Scientist: The target is a carrier domain-containing protein with this sequence: MSIAPDTRGARRAGPVDRPSPRGTAPDLELWLTGRVAFHLRRTADEIDPDTPLADYGIDSVAAISICGEIEETYRMAVSPTIAYDFPTVHAIASHVAERLADRAAGREDPS

The starting design is a minibinder of 92 residues: SMVDTLRRKVKKVLKKGKAEVKKKFPGNKDLLQKLQDIIDEVSKINDMSVMTKYVFRNIKDIVLNDDLADEAVQILEQVIDGVIEVVLEMEQ

Structure prediction before any mutation:
Amino acid sequence: MSIAPDTRGARRAGPVDRPSPRGTAPDLELWLTGRVAFHLRRTADEIDPDTPLADYGIDSVAAISICGEIEETYRMAVSPTIAYDFPTVHAIASHVAERLADRAAGREDPS
Amino acid sequence: SMVDTLRRKVKKVLKKGKAEVKKKFPGNKDLLQKLQDIIDEVSKINDMSVMTKYVFRNIKDIVLNDDLADEAVQILEQVIDGVIEVVLEMEQ
């Protein structure tokens, strides 16, 4: 268990009221690191993009919330199990960036 | 069908969670009704993606927005975990 502050705030979806971040893998990785840090009540520099999210003790509500945040920010349908299928920030960011690149090239329907 | 299999397994997880809430928190009629409403709506959903997203959104919203005892939150998180397991198994 993390010695981080009380996790009650982690059950609340963080308000995202800013313009969507760029869809490149490095920009997605930076954005996702911030979202993971928010849900874990840690700072972004404490999150290693290559460490499995499960190792930080992320709970399932936070994982599903991150899925919803990706869908909202990038206007794409994302499996609710994305953080289980791609268990690191790097893996999720790479996957989403690939899908955004495919969409921009006309290879994937944005539905 | 795959959607019928998913619906049956998802409803089983939801009903188990509701039963545990009823056992430990019988006075929380609002939570019991919200869980029953989710079970009832799942019965009407005929798309696997729509069904799973509906369940996750609604359980997440209860956890994040209702002022629940820690043990009630744990039961709902176990419901989410159970539905995730069903989805992952069916993706195999």
């Amino acid at each position: 268990m993390s010695i981080a502050p009380d996790t009650r705030g982690a059950r609340r979806a963080g308000p995202v009221d800013r313009p969507s971040p760029r869809g490149t893998a490095p920009d997605l990785e930076l954005w996702l690191t911030g979202r993971v840090a928010f849900h874990l009540r840690r700072t972004a520099d404490e999150i290693d993009p290559d460490t499995p999210l499960a190792d930080y003790g992320i709970d399932s509500v936070a994982a599903i919330s991150i899925c919803g945040e990706i869908e909202e920010t990038y206007r794409m349908a994302v499996s609710p199990t994305i953080a289980y299928d791609f268990p690191t920030v790097h893996a999720i960011a790479s996957h989403v960036a690939e899908r955004l690149a495919d969409r921009a090239a006309g290879r994937e329907d944005p539905s | 069908s795959m959607v019928d299999t998913l619906r049956r397994k998802v409803k089983k997880v939801l009903k188990k969670g509701k039963a545990e809430v009823k056992k430990k928190f019988p006075g929380n009629k609002d939570l019991l009704q919200k869980l029953q409403d989710i079970i009832d709506e799942v019965s009407k959903i005929n798309d696997m993606s729509v069904m799973t997203k509906y369940v996750f959104r609604n359980i997440k919203d209860i956890v994040l927005n209702d002022d629940l005892a820690d043990e009630a939150v744990q039961i709902l998180e176990q419901v989410i975990d159970g539905v995730i397991e069903v989805v992952l198994e069916m993706e195999q």

Where do the two meet?

Colleague: Binder helices 3 and 4 lie against a site that includes target Ser60, Val61, Ile64, Ser65, Glu71, Tyr84 and Asp85 in helices, along with Asp59 and the stretch from Ala77 to Thr81 in loops. All the structures are models, and every binding outcome is predicted from them rather than measured.

Scientist: What happens with binder Thr52 to Tyr, in helix 3?

Colleague: The mutant ranks about level with the start, which stays the running best. Threonine only grazes target Pro80, while tyrosine rests against it. Binder Lys53 loses its own contact with that proline, so one contact may simply replace another. Binder Lys60 also reaches target Val61, and binder Glu77 meets target Asp59 and hydrogen-bonds to the Ser60 backbone, all without net benefit.

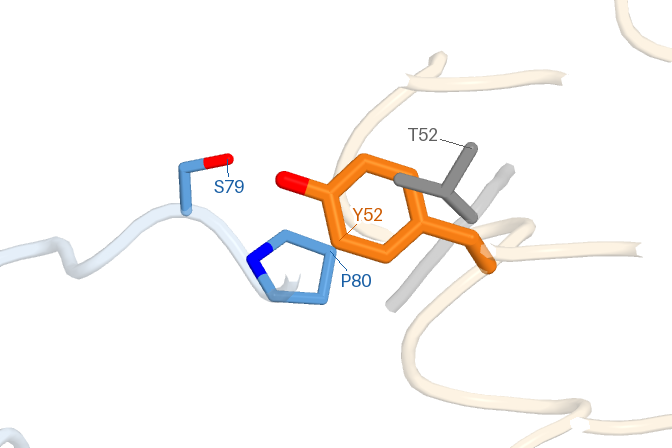
Binder Thr52 to Tyr beside target Ser79 and Pro80, with the old side chain gray, the new one orange and target residues blue. Dashes in these pictures mark polar contacts in a single prediction; some don't hold up in repeat predictions, and the text doesn't count them.

Scientist: And binder Asp81 to Ser, in helix 4?

Colleague: The ranking hardly moves, and the swap is not kept. Aspartate hydrogen-bonds to target Ser60, which the shorter serine scarcely reaches. That bond seems to be worth little, perhaps because water can satisfy both partners about as well.

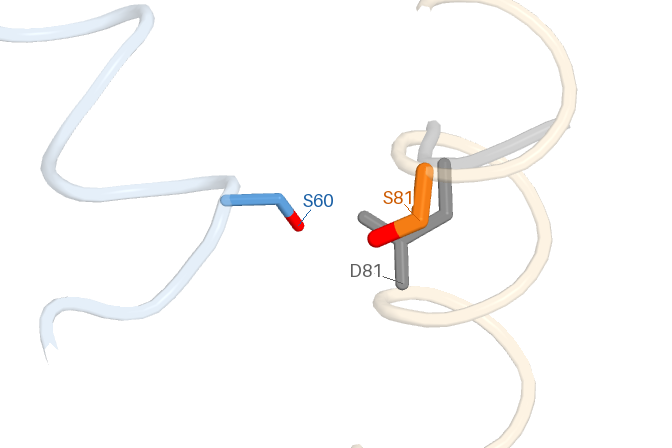
Binder Asp81 to Ser, with target Ser60.

Scientist: How does binder Lys53 to Leu, in helix 3, fare?

Colleague: It is a poorer predicted binder, so lysine stays. Lysine forms a salt bridge with target Glu71 and lies against target Pro80. Leucine offers hydrocarbon but no charge, which makes the missing bridge a plausible cause. The mutant has no reliable modeled placement, though, so its contacts are unknown.

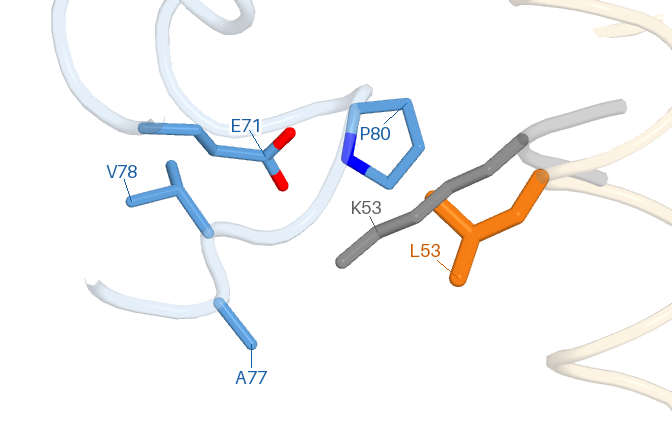
Binder Lys53 to Leu, with target Glu71, Ala77, Val78 and Pro80.

Scientist: What about binder Ile80 to Met, in helix 4?

Colleague: This mutant ranks better and becomes the running best. Both side chains sit against target Ser60 and Ile64, so the contacts alone don't explain the gain. Methionine is unbranched, more flexible and generally more comfortable in a helix, and it may settle more easily onto the same surface.

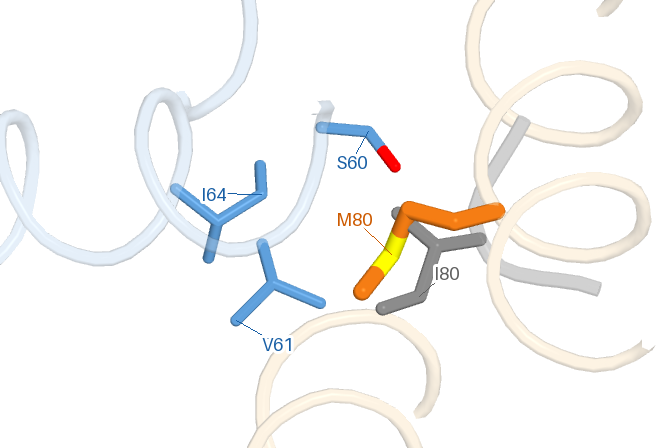
Binder Ile80 to Met, with target Ser60, Val61 and Ile64.

Scientist: At that same position, what does Met80 to Pro do?

Colleague: It ranks far worse, and Met80 carries forward. Methionine covers target Ser60 and Ile64, whereas the proline mutant cannot be placed on the target with confidence. Proline lacks the backbone amide hydrogen that a helix relies on, so it probably distorts helix 4 as well as shortening the side chain's reach.

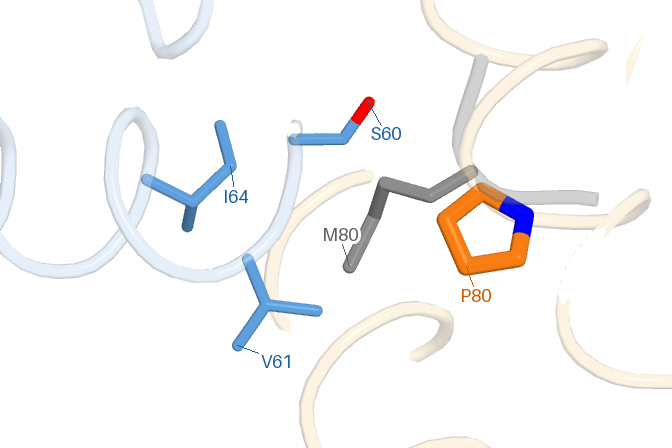
Binder Met80 to Pro, with target Ser60, Val61 and Ile64.

Scientist: How about binder Lys60 to Gly, in helix 3?

Colleague: That gives a poorer predicted binder, and it is dropped. The long lysine side chain lies across target Ile64 and Ser65, while glycine holds no lasting contact. Binder Met80 picks up target Val61, apparently without making up the difference. Lost packing and a floppier helix could both contribute.

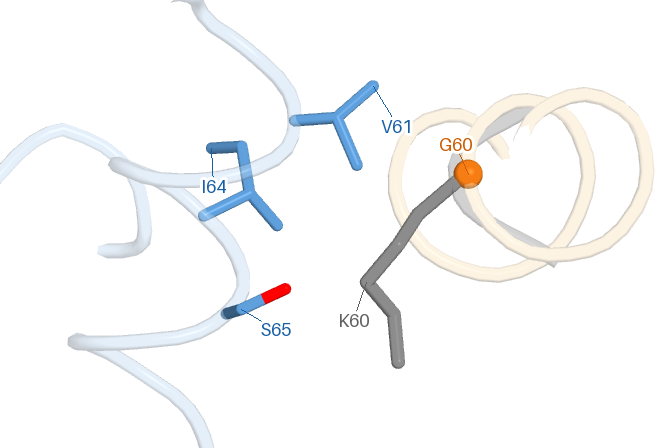
Binder Lys60 to Gly, with target Val61, Ile64 and Ser65.

Scientist: What comes of binder Glu77 to Lys, in helix 4?

Colleague: The mutant is a better predicted binder, so the running best now carries Lys77 along with Met80. Glutamate puts a negative charge near target Asp59. Lysine forms a salt bridge with that aspartate and also leans on target Val61. The likely benefit is that repulsion becomes attraction, with some nonpolar contact added.

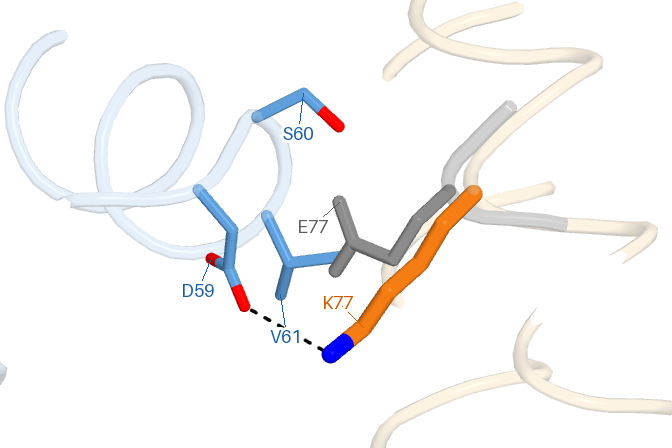
Binder Glu77 to Lys, with target Asp59, Ser60 and Val61.

Scientist: And binder Leu88 to Tyr, further along that helix?

Colleague: It ranks worse, so leucine remains. Both residues press against target Thr81 and Tyr84, and tyrosine adds a hydrogen bond to target Asp85. Binder Ile84 also gains target Pro80, and binder Glu91 is no longer close to the like charge of Asp85. These changes look favorable and don't account for the result, a reminder that extra contacts need not improve a design.

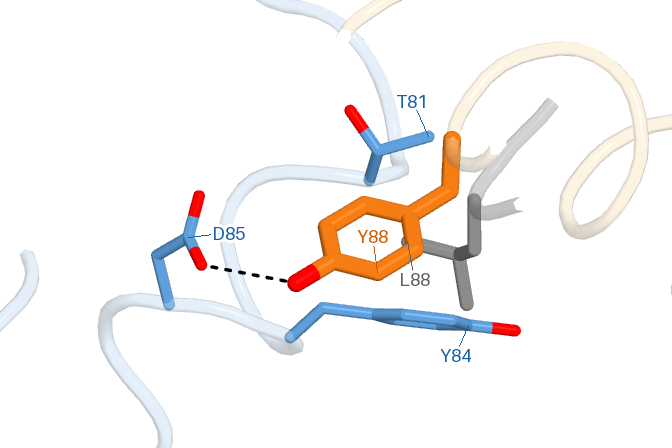
Binder Leu88 to Tyr, with target Thr81, Tyr84 and Asp85.

Scientist: Where does binder Lys77 to Asn land?

Colleague: It ranks far worse than the running best, which keeps its lysine. Asparagine still touches target Asp59, but it is neutral and shorter, and both the salt bridge and the contact with target Val61 disappear. Merely placing a polar group beside the aspartate seems to be no substitute.

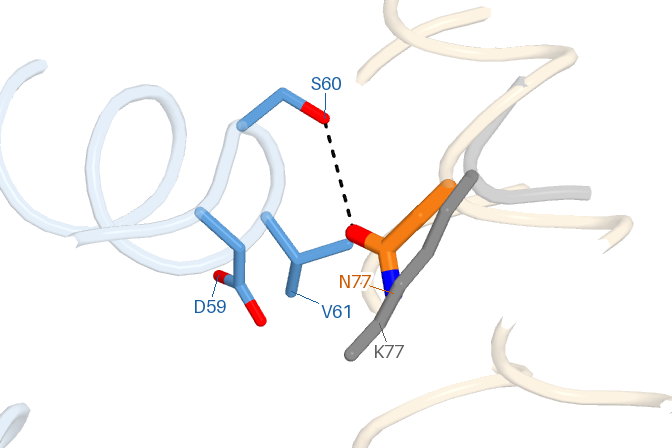
Binder Lys77 to Asn, with target Asp59, Ser60 and Val61.

Scientist: What about binder Glu91 to Asn, at the end of helix 4?

Colleague: Predicted binding is essentially unchanged, and Glu91 stays. In the running best, glutamate hydrogen-bonds to target Ser79 and Thr81 but sits near the negative charge of target Asp85. Asparagine only brushes Thr81. It sheds the repulsion and the hydrogen bonds together, and those effects may cancel.

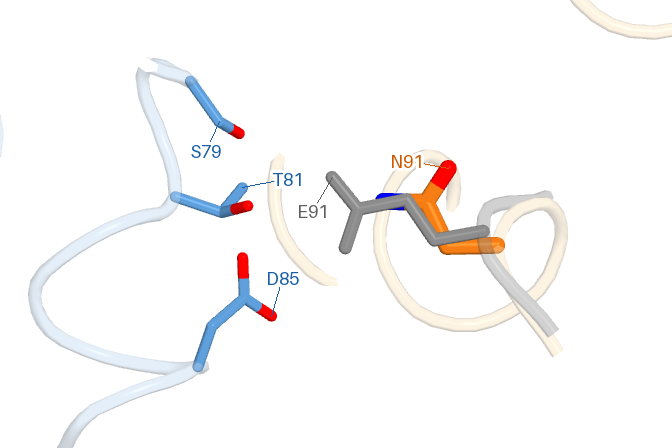
Binder Glu91 to Asn, with target Ser79, Thr81 and Asp85.

Scientist: Over in helix 3, how does binder Val63 to Trp do?

Colleague: It is a far poorer predicted binder and is set aside. Tryptophan touches target Val61 just as valine does, but binder Leu64 loses Val61 and binder Lys60 loses target Ser65. The large ring system probably crowds this spot and keeps its neighbors from seating.

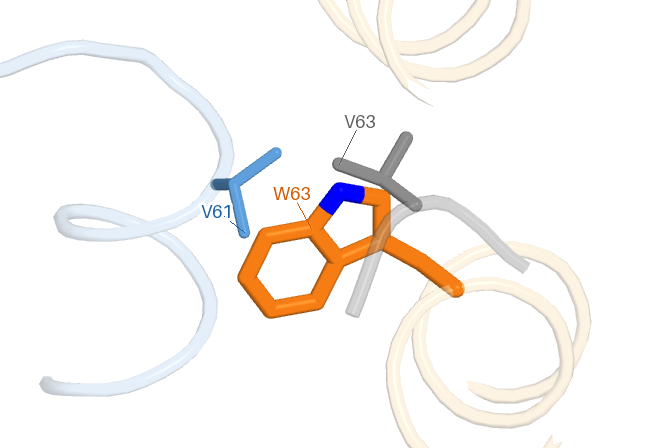
Binder Val63 to Trp, with target Val61.

Scientist: What is the outcome for binder Lys77 to Val?

Colleague: The mutant ranks far worse, so Lys77 is retained. Valine cannot form the salt bridge with target Asp59, and it only skims target Ser60 and Val61. A new contact between binder Ile84 and target Ile64 does not rescue it. Taken with glutamate and asparagine, this suggests that the position benefits from positive charge on a long side chain.

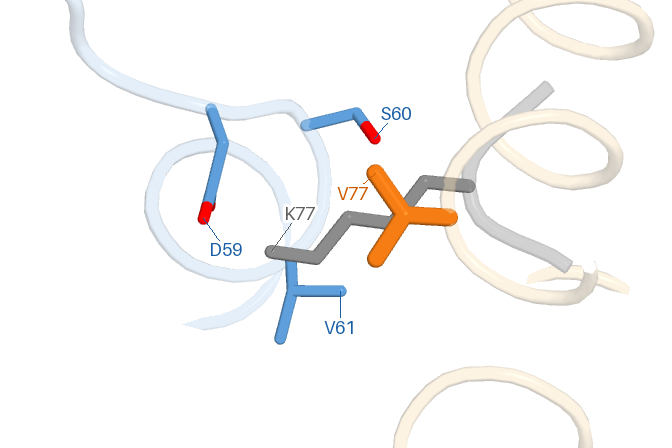
Binder Lys77 to Val, with target Asp59, Ser60 and Val61.

Scientist: And binder Val63 to Phe?

Colleague: Phenylalanine makes a much poorer predicted binder, and valine stays. The contact with target Val61 survives at this position, but neighboring binder Leu64 loses its hold on that residue, as it does with tryptophan. Both aromatic mutants point to limited room, where a small side chain lets two binder residues share the target valine.

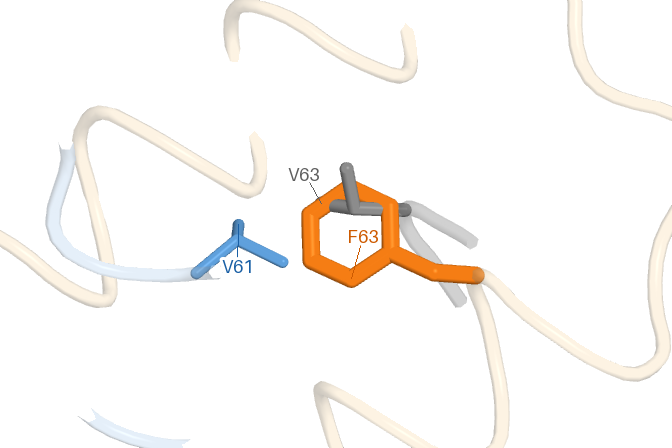
Binder Val63 to Phe, with target Val61.

Scientist: How does binder Lys60 to Ala compare?

Colleague: It ranks far worse and is not carried forward. In the current running best, lysine rests on target Ser65, whereas alanine makes only glancing contact with target Val61. Alanine favors helices, so backbone flexibility cannot explain both this and the glycine result. Lost reach fits both. The two swaps are made in different backgrounds, so the sizes of their losses aren't directly comparable.

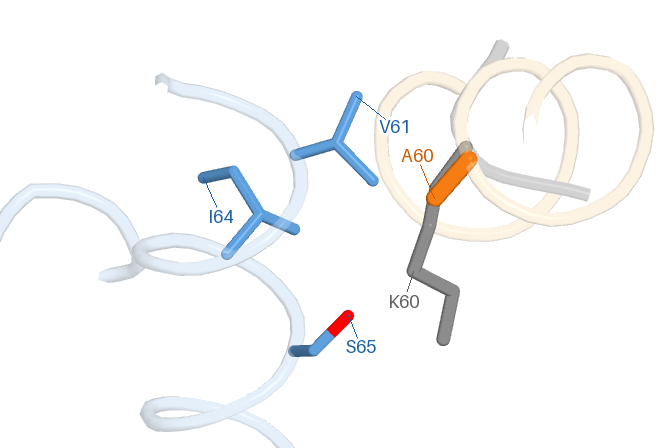
Binder Lys60 to Ala, with target Val61, Ile64 and Ser65.

Scientist: What does binder Ile84 to Tyr, in helix 4, give?

Colleague: A far poorer predicted binder, so isoleucine is kept. Here isoleucine sits against target Ser60 and Tyr84. The new tyrosine touches target Ser60, Ile64 and Thr81 and hydrogen-bonds to the Pro80 backbone, but the binder shifts on the target. Binder Phe56 moves from target Pro80 to Ser60, binder Thr52 meets Pro80, and binder Val63 loses target Val61. Binder Lys60 trades packing against target Ser65 for a hydrogen bond to it. The ring seems to find room at the expense of the wider fit.

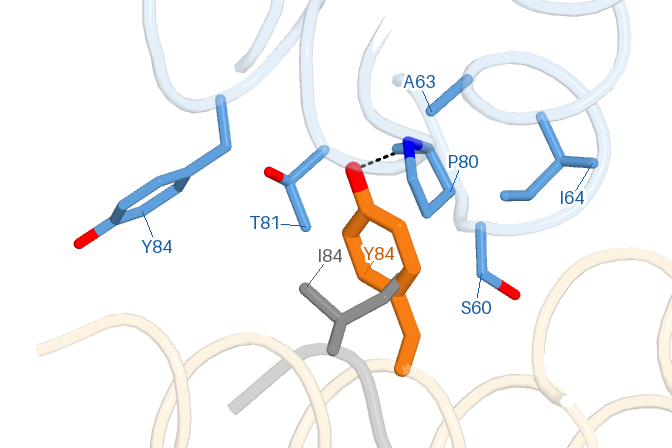
Binder Ile84 to Tyr, with target Ser60, Ala63, Ile64, Pro80, Thr81 and Tyr84.

Scientist: And binder Phe56 to Leu, in helix 3?

Colleague: That one ranks better, and Leu56 joins Lys77 and Met80 in the running best. Leucine keeps both of phenylalanine's partners, target Ile64 and Pro80. Around it, binder Thr52 gains Pro80, binder Arg57 forms a salt bridge with target Glu71, and binder Lys60 reaches target Val61. The smaller side chain may let helix 3 sit more snugly while still covering the nonpolar patch.

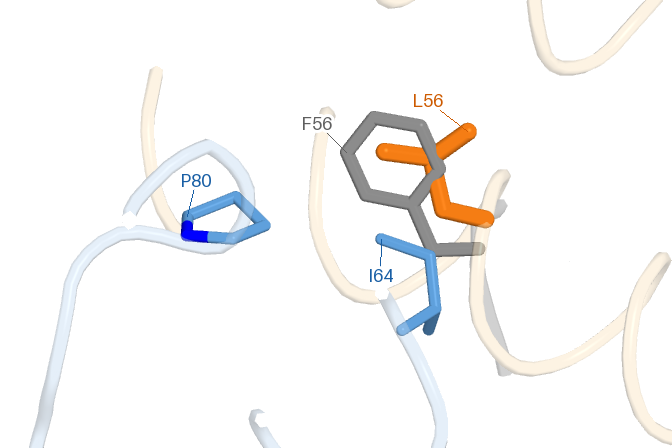
Binder Phe56 to Leu, with target Ile64 and Pro80.

Scientist: What about binder Ser49 to Glu, earlier in that helix?

Colleague: It comes out about even, and the running best is unchanged. Serine has no consistent contact with the target, while glutamate extends to target Pro80. Its charge finds no partner there, and a touch at the rim of the site appears to add little.

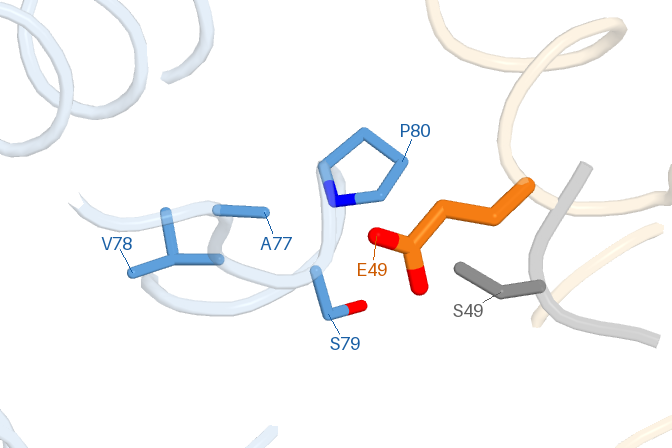
Binder Ser49 to Glu, with target Ala77, Val78, Ser79 and Pro80.

Scientist: Which design is best overall?

Colleague: The one combining Ile80 to Met, Glu77 to Lys and Phe56 to Leu. It ranks far better than the start, and its interface is predicted with confidence. Its sequence is: SMVDTLRRKVKKVLKKGKAEVKKKFPGNKDLLQKLQDIIDEVSKINDMSVMTKYVLRNIKDIVLNDDLADEAVQILKQVMDGVIEVVLEMEQ

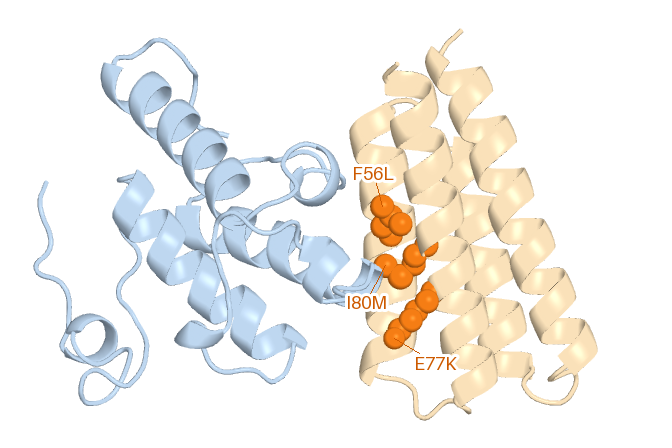
The whole final complex, with the target pale blue, the binder pale orange and the side chains that differ from the start as orange spheres.

Scientist: So what does this target want from a binder?

Colleague: The predictions favor moderately sized nonpolar side chains in the middle of the interface. Binder Leu56 covers target Ile64 and Pro80, and flexible Met80 covers target Ser60, Val61 and Ile64. A small binder Val63 shares target Val61 with binder Leu64, while binder Ile84, Val87 and Leu88 cover the patch formed by target Thr81 and Tyr84.

Around that center, they favor long, positive side chains. Binder Lys77 pairs with target Asp59, and binder Lys53 and Arg57 pair with target Glu71, although no swap tests Arg57 itself. Binder Lys60 seems useful for its reach across target Val61, Ile64 and Ser65. Binder positions 49, 52, 81 and 91 are indifferent to the swap tried at each.

In the binder, the predictions argue against aromatic bulk at 56, 63, 84 and 88, proline at 80, very short side chains at 60, and giving up the positive charge at 53 or 77. They favor side chains that match the target's charges and leave their neighbors room to fit.